Mutating a Nanobody Against a Luciferase-Like Protein

The target is a bacterial luciferase-like domain-containing protein.

Target sequence: MWVPVTGSKETIEWAGRHDIPITPGLLPIRGVREDIIRYYARCLAAHGHRLTPDHLIIQASAYVADSKAQAVKEAGPYLLYFNRTLFSHGNITEADLQRDAGYLSAGSYDYMRPENLPFVSGARERYRDMTMADVEREAEHWPYGTADEVTERLIEAADHAGASTVLINLNRGAMPHEQFVEQLRRFGAKVLPALQAHTVTRVPLA

Starting nanobody, numbered sequentially along the chain: QVQLVESGGGLVQAEGSLRLSCLVSGDTIERHMVGWYRQAPGKQREFVARISSSGSIRYADSVRGRFTISKDNSKKTLYLQMGSLQPEDTAVYYCRLLKGGPYWGQGTQVTVSS

Co-folded model of the target and the binder:
Amino acid sequence: MWVPVTGSKETIEWAGRHDIPITPGLLPIRGVREDIIRYYARCLAAHGHRLTPDHLIIQASAYVADSKAQAVKEAGPYLLYFNRTLFSHGNITEADLQRDAGYLSAGSYDYMRPENLPFVSGARERYRDMTMADVEREAEHWPYGTADEVTERLIEAADHAGASTVLINLNRGAMPHEQFVEQLRRFGAKVLPALQAHTVTRVPLA
Amino acid sequence: QVQLVESGGGLVQAEGSLRLSCLVSGDTIERHMVGWYRQAPGKQREFVARISSSGSIRYADSVRGRFTISKDNSKKTLYLQMGSLQPEDTAVYYCRLLKGGPYWGQGTQVTVSS
């Protein structure tokens, strides 16, 4: 069993107390992920547990094509669709960070470095108004590209986080079925063997 | 066909040194991720060191400061200089080239006696 973590300390504290693996952060925002993992490590230690690579699952959006430019061209419209229509409706706002909102409290993110807080609050306007230029800029750091570029980026992300598991999203939504099945085939044949051969034995923050 | 052949393994005393080589035939190693992995008896294969496609270098924590990875693109050879060797470094060492998927060598045995 593992717990999805968007960053609230209440969820992190619960997972740490119960020695339950987490998936830190929904987006590949390095600073936010580091803050979540650092706090989770303190919660585990406070309850006599030790952070290991088996405690961490990282999530990544990936796409395999003949080049990074082609990967962005093929996948970018679906990422743009996701951000503008699906993701923009569910994001935590800056106002939500400043008040109690259901399970969120005013202090739920006080463990985070202040520079990372804006990335936790996904302003609805930012994602609603996203352009293909914005997608291209974000995709520079995502595992989009040739199979080798995708594999290298995923290995680097797993090592950086200290995660033994990667949860791969190949379809952000609206991708035609045949295109998605082809992505599964490419990923399984050309990327997955190298990922399965790679081991992560230590969490750098531990 | 792309082939990787490791050499330079052997028996060495603790605190000793070895230099491993991996010759890549049938292709270039320039601008490809290359690296070293090792597998001790009864254990999973583990990462040791790599050079990324852009040339940046990373080491596993257990070998940082003791091992040095390098390559010679013109000779199509990847190297691992291993210093301050300890019995826990005993393993079969594999080189890997990432080009349209992983290519592995057959491995070379390193045995460190106490």

Every structure and binding outcome here comes from computation, and nothing has been measured.

The p.Met33Asn + p.Ser53Arg mutant is set against the parent, meaning the best design so far, and its predicted binding is far inferior. In the parent, Met33 of CDR1 rests against target Glu152, while Ser53 of CDR2 hydrogen-bonds to that glutamate through backbone and side chain. The mutant has no reliable pose. Lost packing or crowding by arginine could be responsible, but the two mutations cannot be separated.

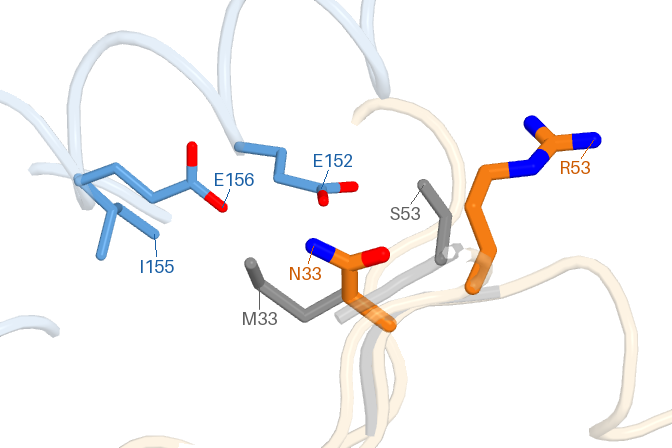
Mutations p.Met33Asn + p.Ser53Arg are overlaid on the parent's pose near target Glu152, Ile155 and Glu156, with old side chains gray, new ones orange and target residues blue. Here and below, any dashes link polar atoms that lie close in one sampled model; the text follows the consensus of the predictions, so the two can differ.

The p.Leu98Lys mutation is a clear loser for predicted binding, by a wide margin. Leu98, in CDR3, lies against Asp148 and Thr151 on a target helix, and with lysine the complex cannot be modelled confidently. A positive charge might seem suited to the aspartate, but the site probably needs leucine's branched, nonpolar surface.

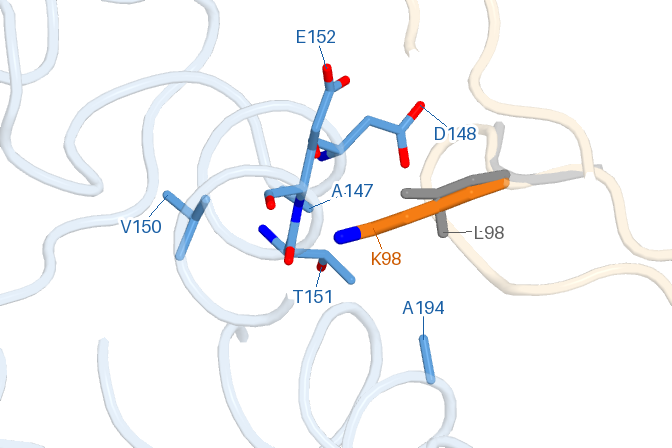
Mutation p.Leu98Lys is overlaid on the parent's pose near target Asp148, Thr151 and Glu152.

For p.Ser53Leu + p.Leu98Gly, the computed result is a large loss of binding relative to the parent. No dependable pose emerges. Leucine lacks the hydroxyl that Ser53 offers target Glu152, and glycine has no side chain to lay against target Asp148 and Thr151. Either change could account for the loss.

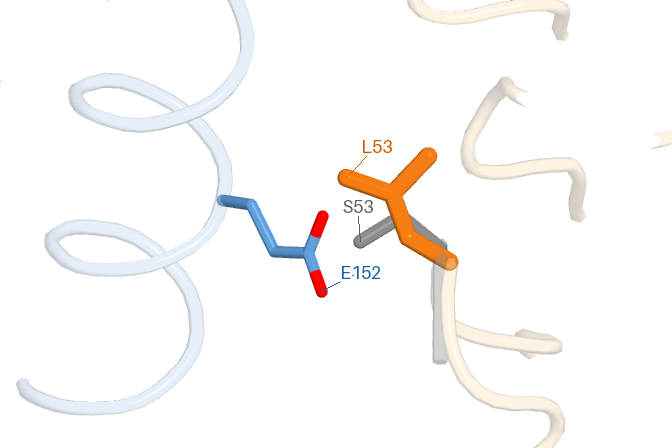
The p.Ser53Leu mutation is overlaid on the parent's pose beside target Glu152.

With p.Arg96Ile in place, predicted binding is stronger than for the parent. Arg96, at the base of CDR3, only grazes target Ile155, and isoleucine makes no persistent target contact, so the contacts do not explain the gain. A β-branched residue may support the loop better. This mutant becomes the parent.

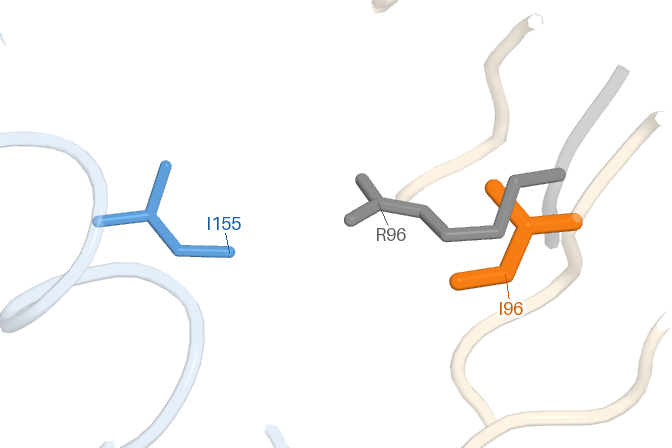
Mutation p.Arg96Ile is shown with target Ile155.

Under p.Leu98Lys, now added to the Ile96 parent, the interface is expected to become much weaker. The packing of Leu98 on target Asp148 and Thr151 again gives way to an uncertain pose, suggesting that the preference for leucine holds in both backgrounds.

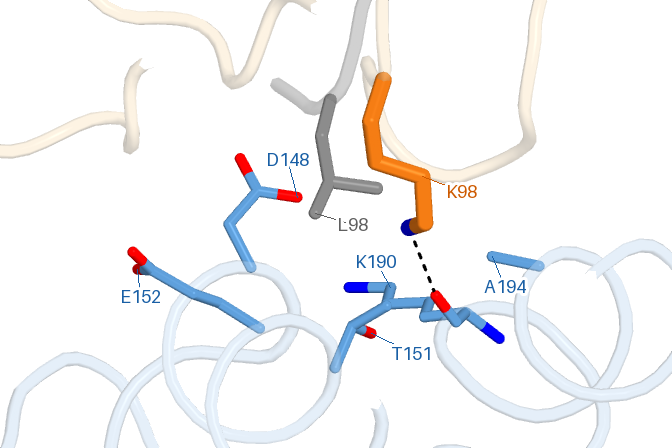
Mutation p.Leu98Lys is shown among target Asp148, Thr151, Glu152, Lys190 and Ala194.

The p.His32Arg mutant is compared with the parent, and its modelled binding proves superior. Histidine and arginine at this CDR1 position both merely brush target Asp148, so no new contact accounts for the improvement. Longer-range attraction between arginine and the acidic helix is a plausible cause. Arg32 is carried forward.

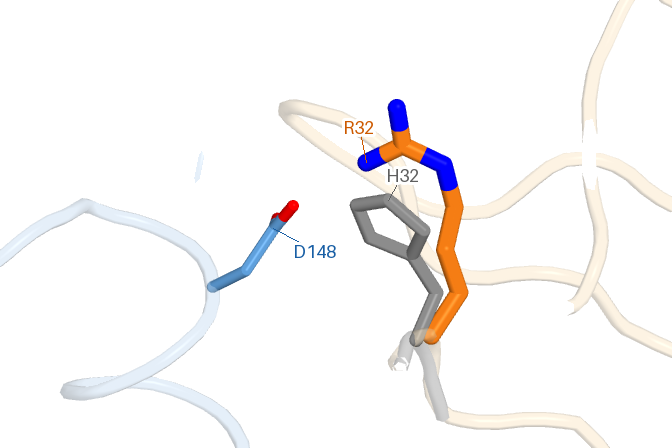
Mutation p.His32Arg is shown with target Asp148.

The p.Arg50Lys mutation counts as a heavy loser for predicted binding. Arg50, in CDR2, forms a salt bridge with target Asp159, whereas lysine only skims target Ile155. The binder's Arg58 takes up a bridge to Asp159, but its framework Phe47 loses a backbone hydrogen bond to target Thr199. Positive charge alone seems insufficient, and arginine's reach and broad guanidinium group probably matter.

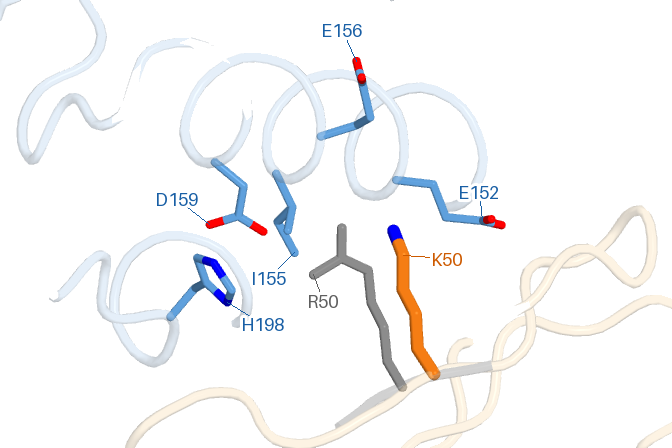
Mutation p.Arg50Lys is shown near target Ile155, Glu156 and Asp159.

When binding is computed for p.Ser53Glu, the result is a steep loss relative to the parent. The serine's hydrogen bonds to target Glu152 give way to a complex with no trustworthy pose. A longer, negatively charged side chain would plausibly be repelled here, though no settled structure shows this.

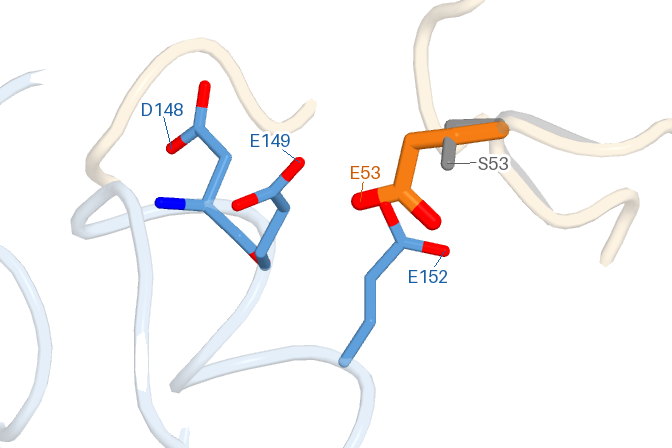
Mutation p.Ser53Glu is overlaid on the parent's pose near target Asp148, Glu149 and Glu152.

With p.Gly100Tyr in place, modelled binding is far weaker than for the parent. Gly100, in CDR3, hydrogen-bonds through its backbone to target Asp148, and tyrosine keeps that bond. The contacts therefore leave the loss unexplained, although the bulky ring may be hard to accommodate in this loop.

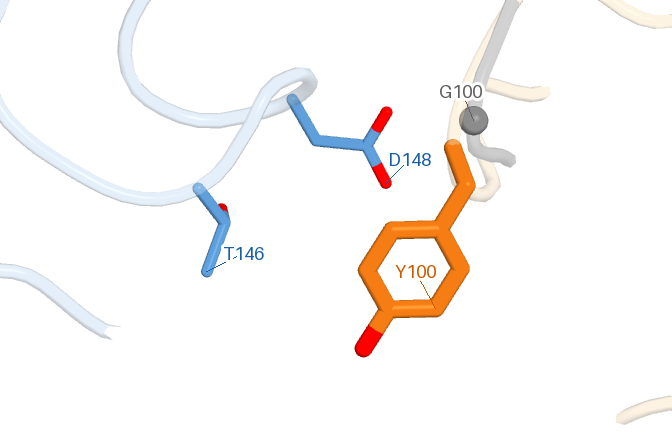
Mutation p.Gly100Tyr is shown with target Thr146 and Asp148.

Under p.Ser53Tyr + p.Pro102Tyr, the interface is predicted to become weaker. Tyr53 keeps the backbone hydrogen bond to target Glu152 but trades serine's side-chain bond for packing. In CDR3, Pro102 lies on target Pro193 and Ala194, while Tyr102 lies on Ala194 and Ala197. The binder's Arg32 also gains a salt bridge to target Asp148. The lost serine bond may outweigh these additions, but neither mutation is tested alone.

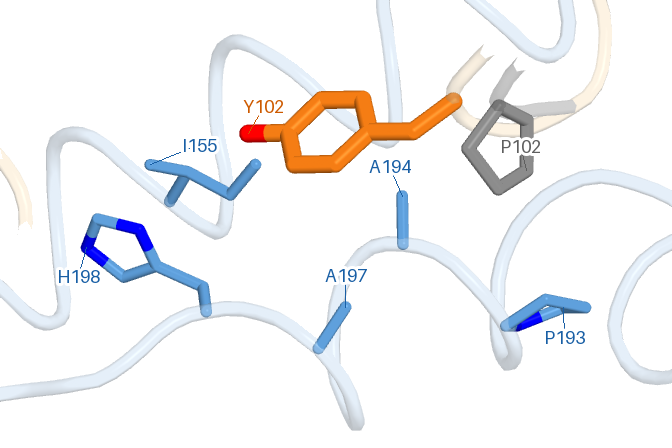
The p.Pro102Tyr mutation is shown near target Pro193, Ala194 and Ala197.

The p.Met33Ala mutant is set beside the parent, and its computed binding is greatly inferior. Alanine still touches target Glu152, but with much less surface than methionine, and the backbone hydrogen bond from binder Phe47 to target Thr199 disappears. Methionine's length may help seat the nanobody as a whole.

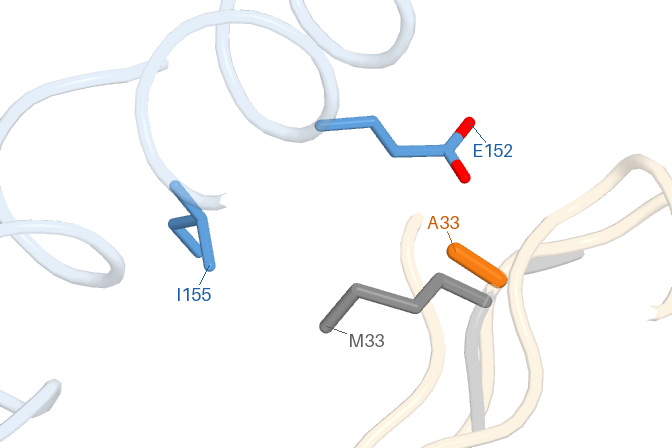
Mutation p.Met33Ala is shown with target Glu152 and Ile155.

The p.Pro102Asp mutation ranks as a loser for predicted binding, and by a long way. Proline's packing on target Pro193 and Ala194 is replaced by an unresolved pose. A carboxylate on this nonpolar patch would probably shed water without finding a compensating partner.

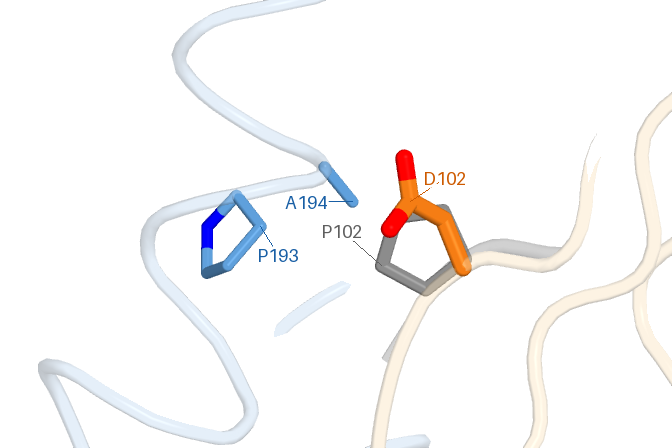
Mutation p.Pro102Asp is overlaid on the parent's pose near target Pro193 and Ala194.

For p.Arg50Asn, the prediction is a severe loss of binding relative to the parent. The salt bridge to target Asp159 vanishes, the short, neutral asparagine finds no lasting contact, and the nanobody shifts on the target. Together with the lysine mutant, this suggests that position 50 needs both the charge and the shape of arginine.

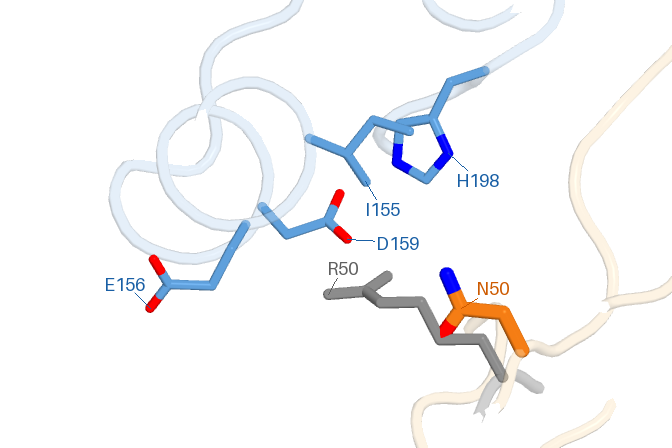
Mutation p.Arg50Asn is shown near target Ile155, Glu156 and Asp159.

With p.Ser52Asp + p.Pro102Phe in place, binding is predicted to be stronger than for the parent. Phe102 gives up proline's contact with target Pro193 but spans Ile155, Ala194 and Ala197, a nonpolar surface suited to an aromatic ring. In CDR2, Ser52 scarcely meets target Glu152, whereas Asp52 packs against it despite their like charges. Binder Arg32 again forms a salt bridge with target Asp148. The phenylalanine is an appealing explanation, but neither mutation can be credited alone. Both pass into the parent.

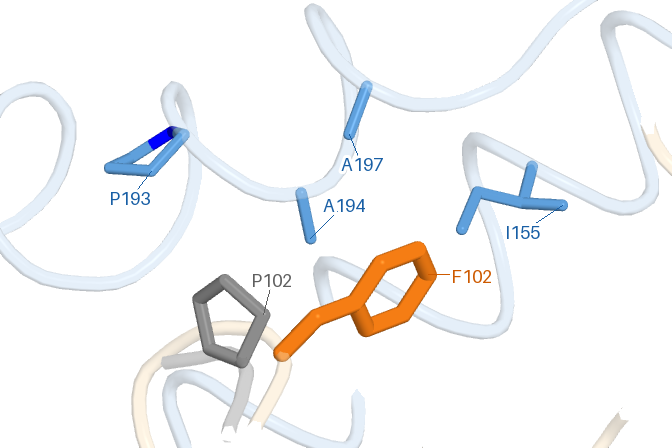
The p.Pro102Phe mutation is shown with target Ile155, Pro193, Ala194 and Ala197.

Under p.Gly100Asp, the modelled interface becomes neither stronger nor weaker. Aspartate keeps the backbone hydrogen bond to target Asp148 and adds packing on target Lys190, but brings its negative charge close to Asp148. Elsewhere, binder Glu46 gains contact with target Thr199, while Phe102 loses target Ile155. These effects may cancel. Position 100 evidently need not be glycine, but the parent is retained.

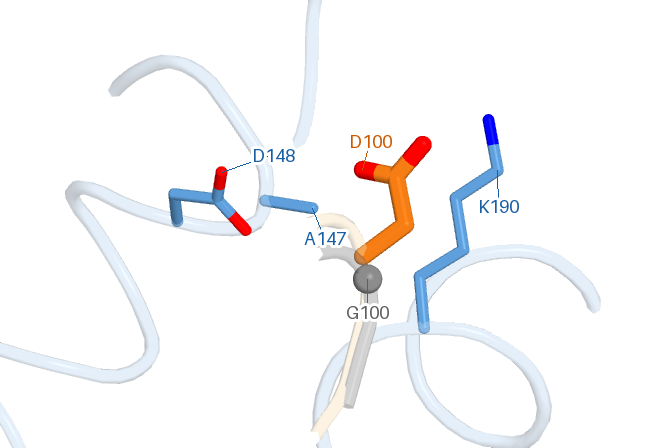
Mutation p.Gly100Asp is shown with target Ala147, Asp148 and Lys190.

The best design overall carries p.His32Arg + p.Ser52Asp + p.Arg96Ile + p.Pro102Phe. It has a confidently modelled interface and is predicted to bind far better than the starting nanobody.

Final sequence: QVQLVESGGGLVQAEGSLRLSCLVSGDTIERRMVGWYRQAPGKQREFVARIDSSGSIRYADSVRGRFTISKDNSKKTLYLQMGSLQPEDTAVYYCILLKGGFYWGQGTQVTVSS

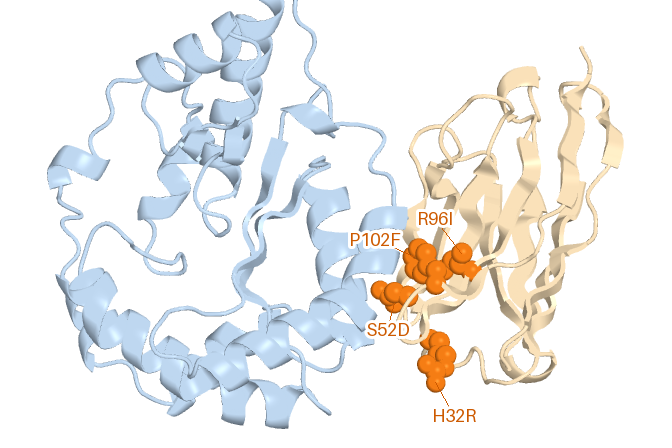
The final complex is shown with the target pale blue, the binder pale orange and the side chains that differ from the start as orange spheres.

Against this target, the predictions favor arginines facing the acidic helical surface. In the final model, binder Arg32 pairs with target Asp148, Arg50 with Glu156 and Asp159, and Arg58 with Glu156. Between these charges, they favor nonpolar packing from binder Met33 on target Glu152 and from Leu98 on Asp148 and Thr151, along with a small hydrogen-bonding serine at 53. Binder position 102 appears to suit a nonpolar ring over target Ile155, Ala194 and Ala197, although phenylalanine's gain comes only in company with Asp52. Isoleucine is preferred to arginine at 96, without steady target contact.

The framework contributes modelled contacts that no mutant tests directly: binder Tyr37 and Phe47 meet the target's His198–Thr199 loop, Asp61 pairs with target Arg202, and Trp104 covers target Ala197. The predictions argue against replacing Arg50 even with lysine, shrinking Met33, or placing lysine at 98, glutamate at 53, tyrosine at 100 or aspartate at 102.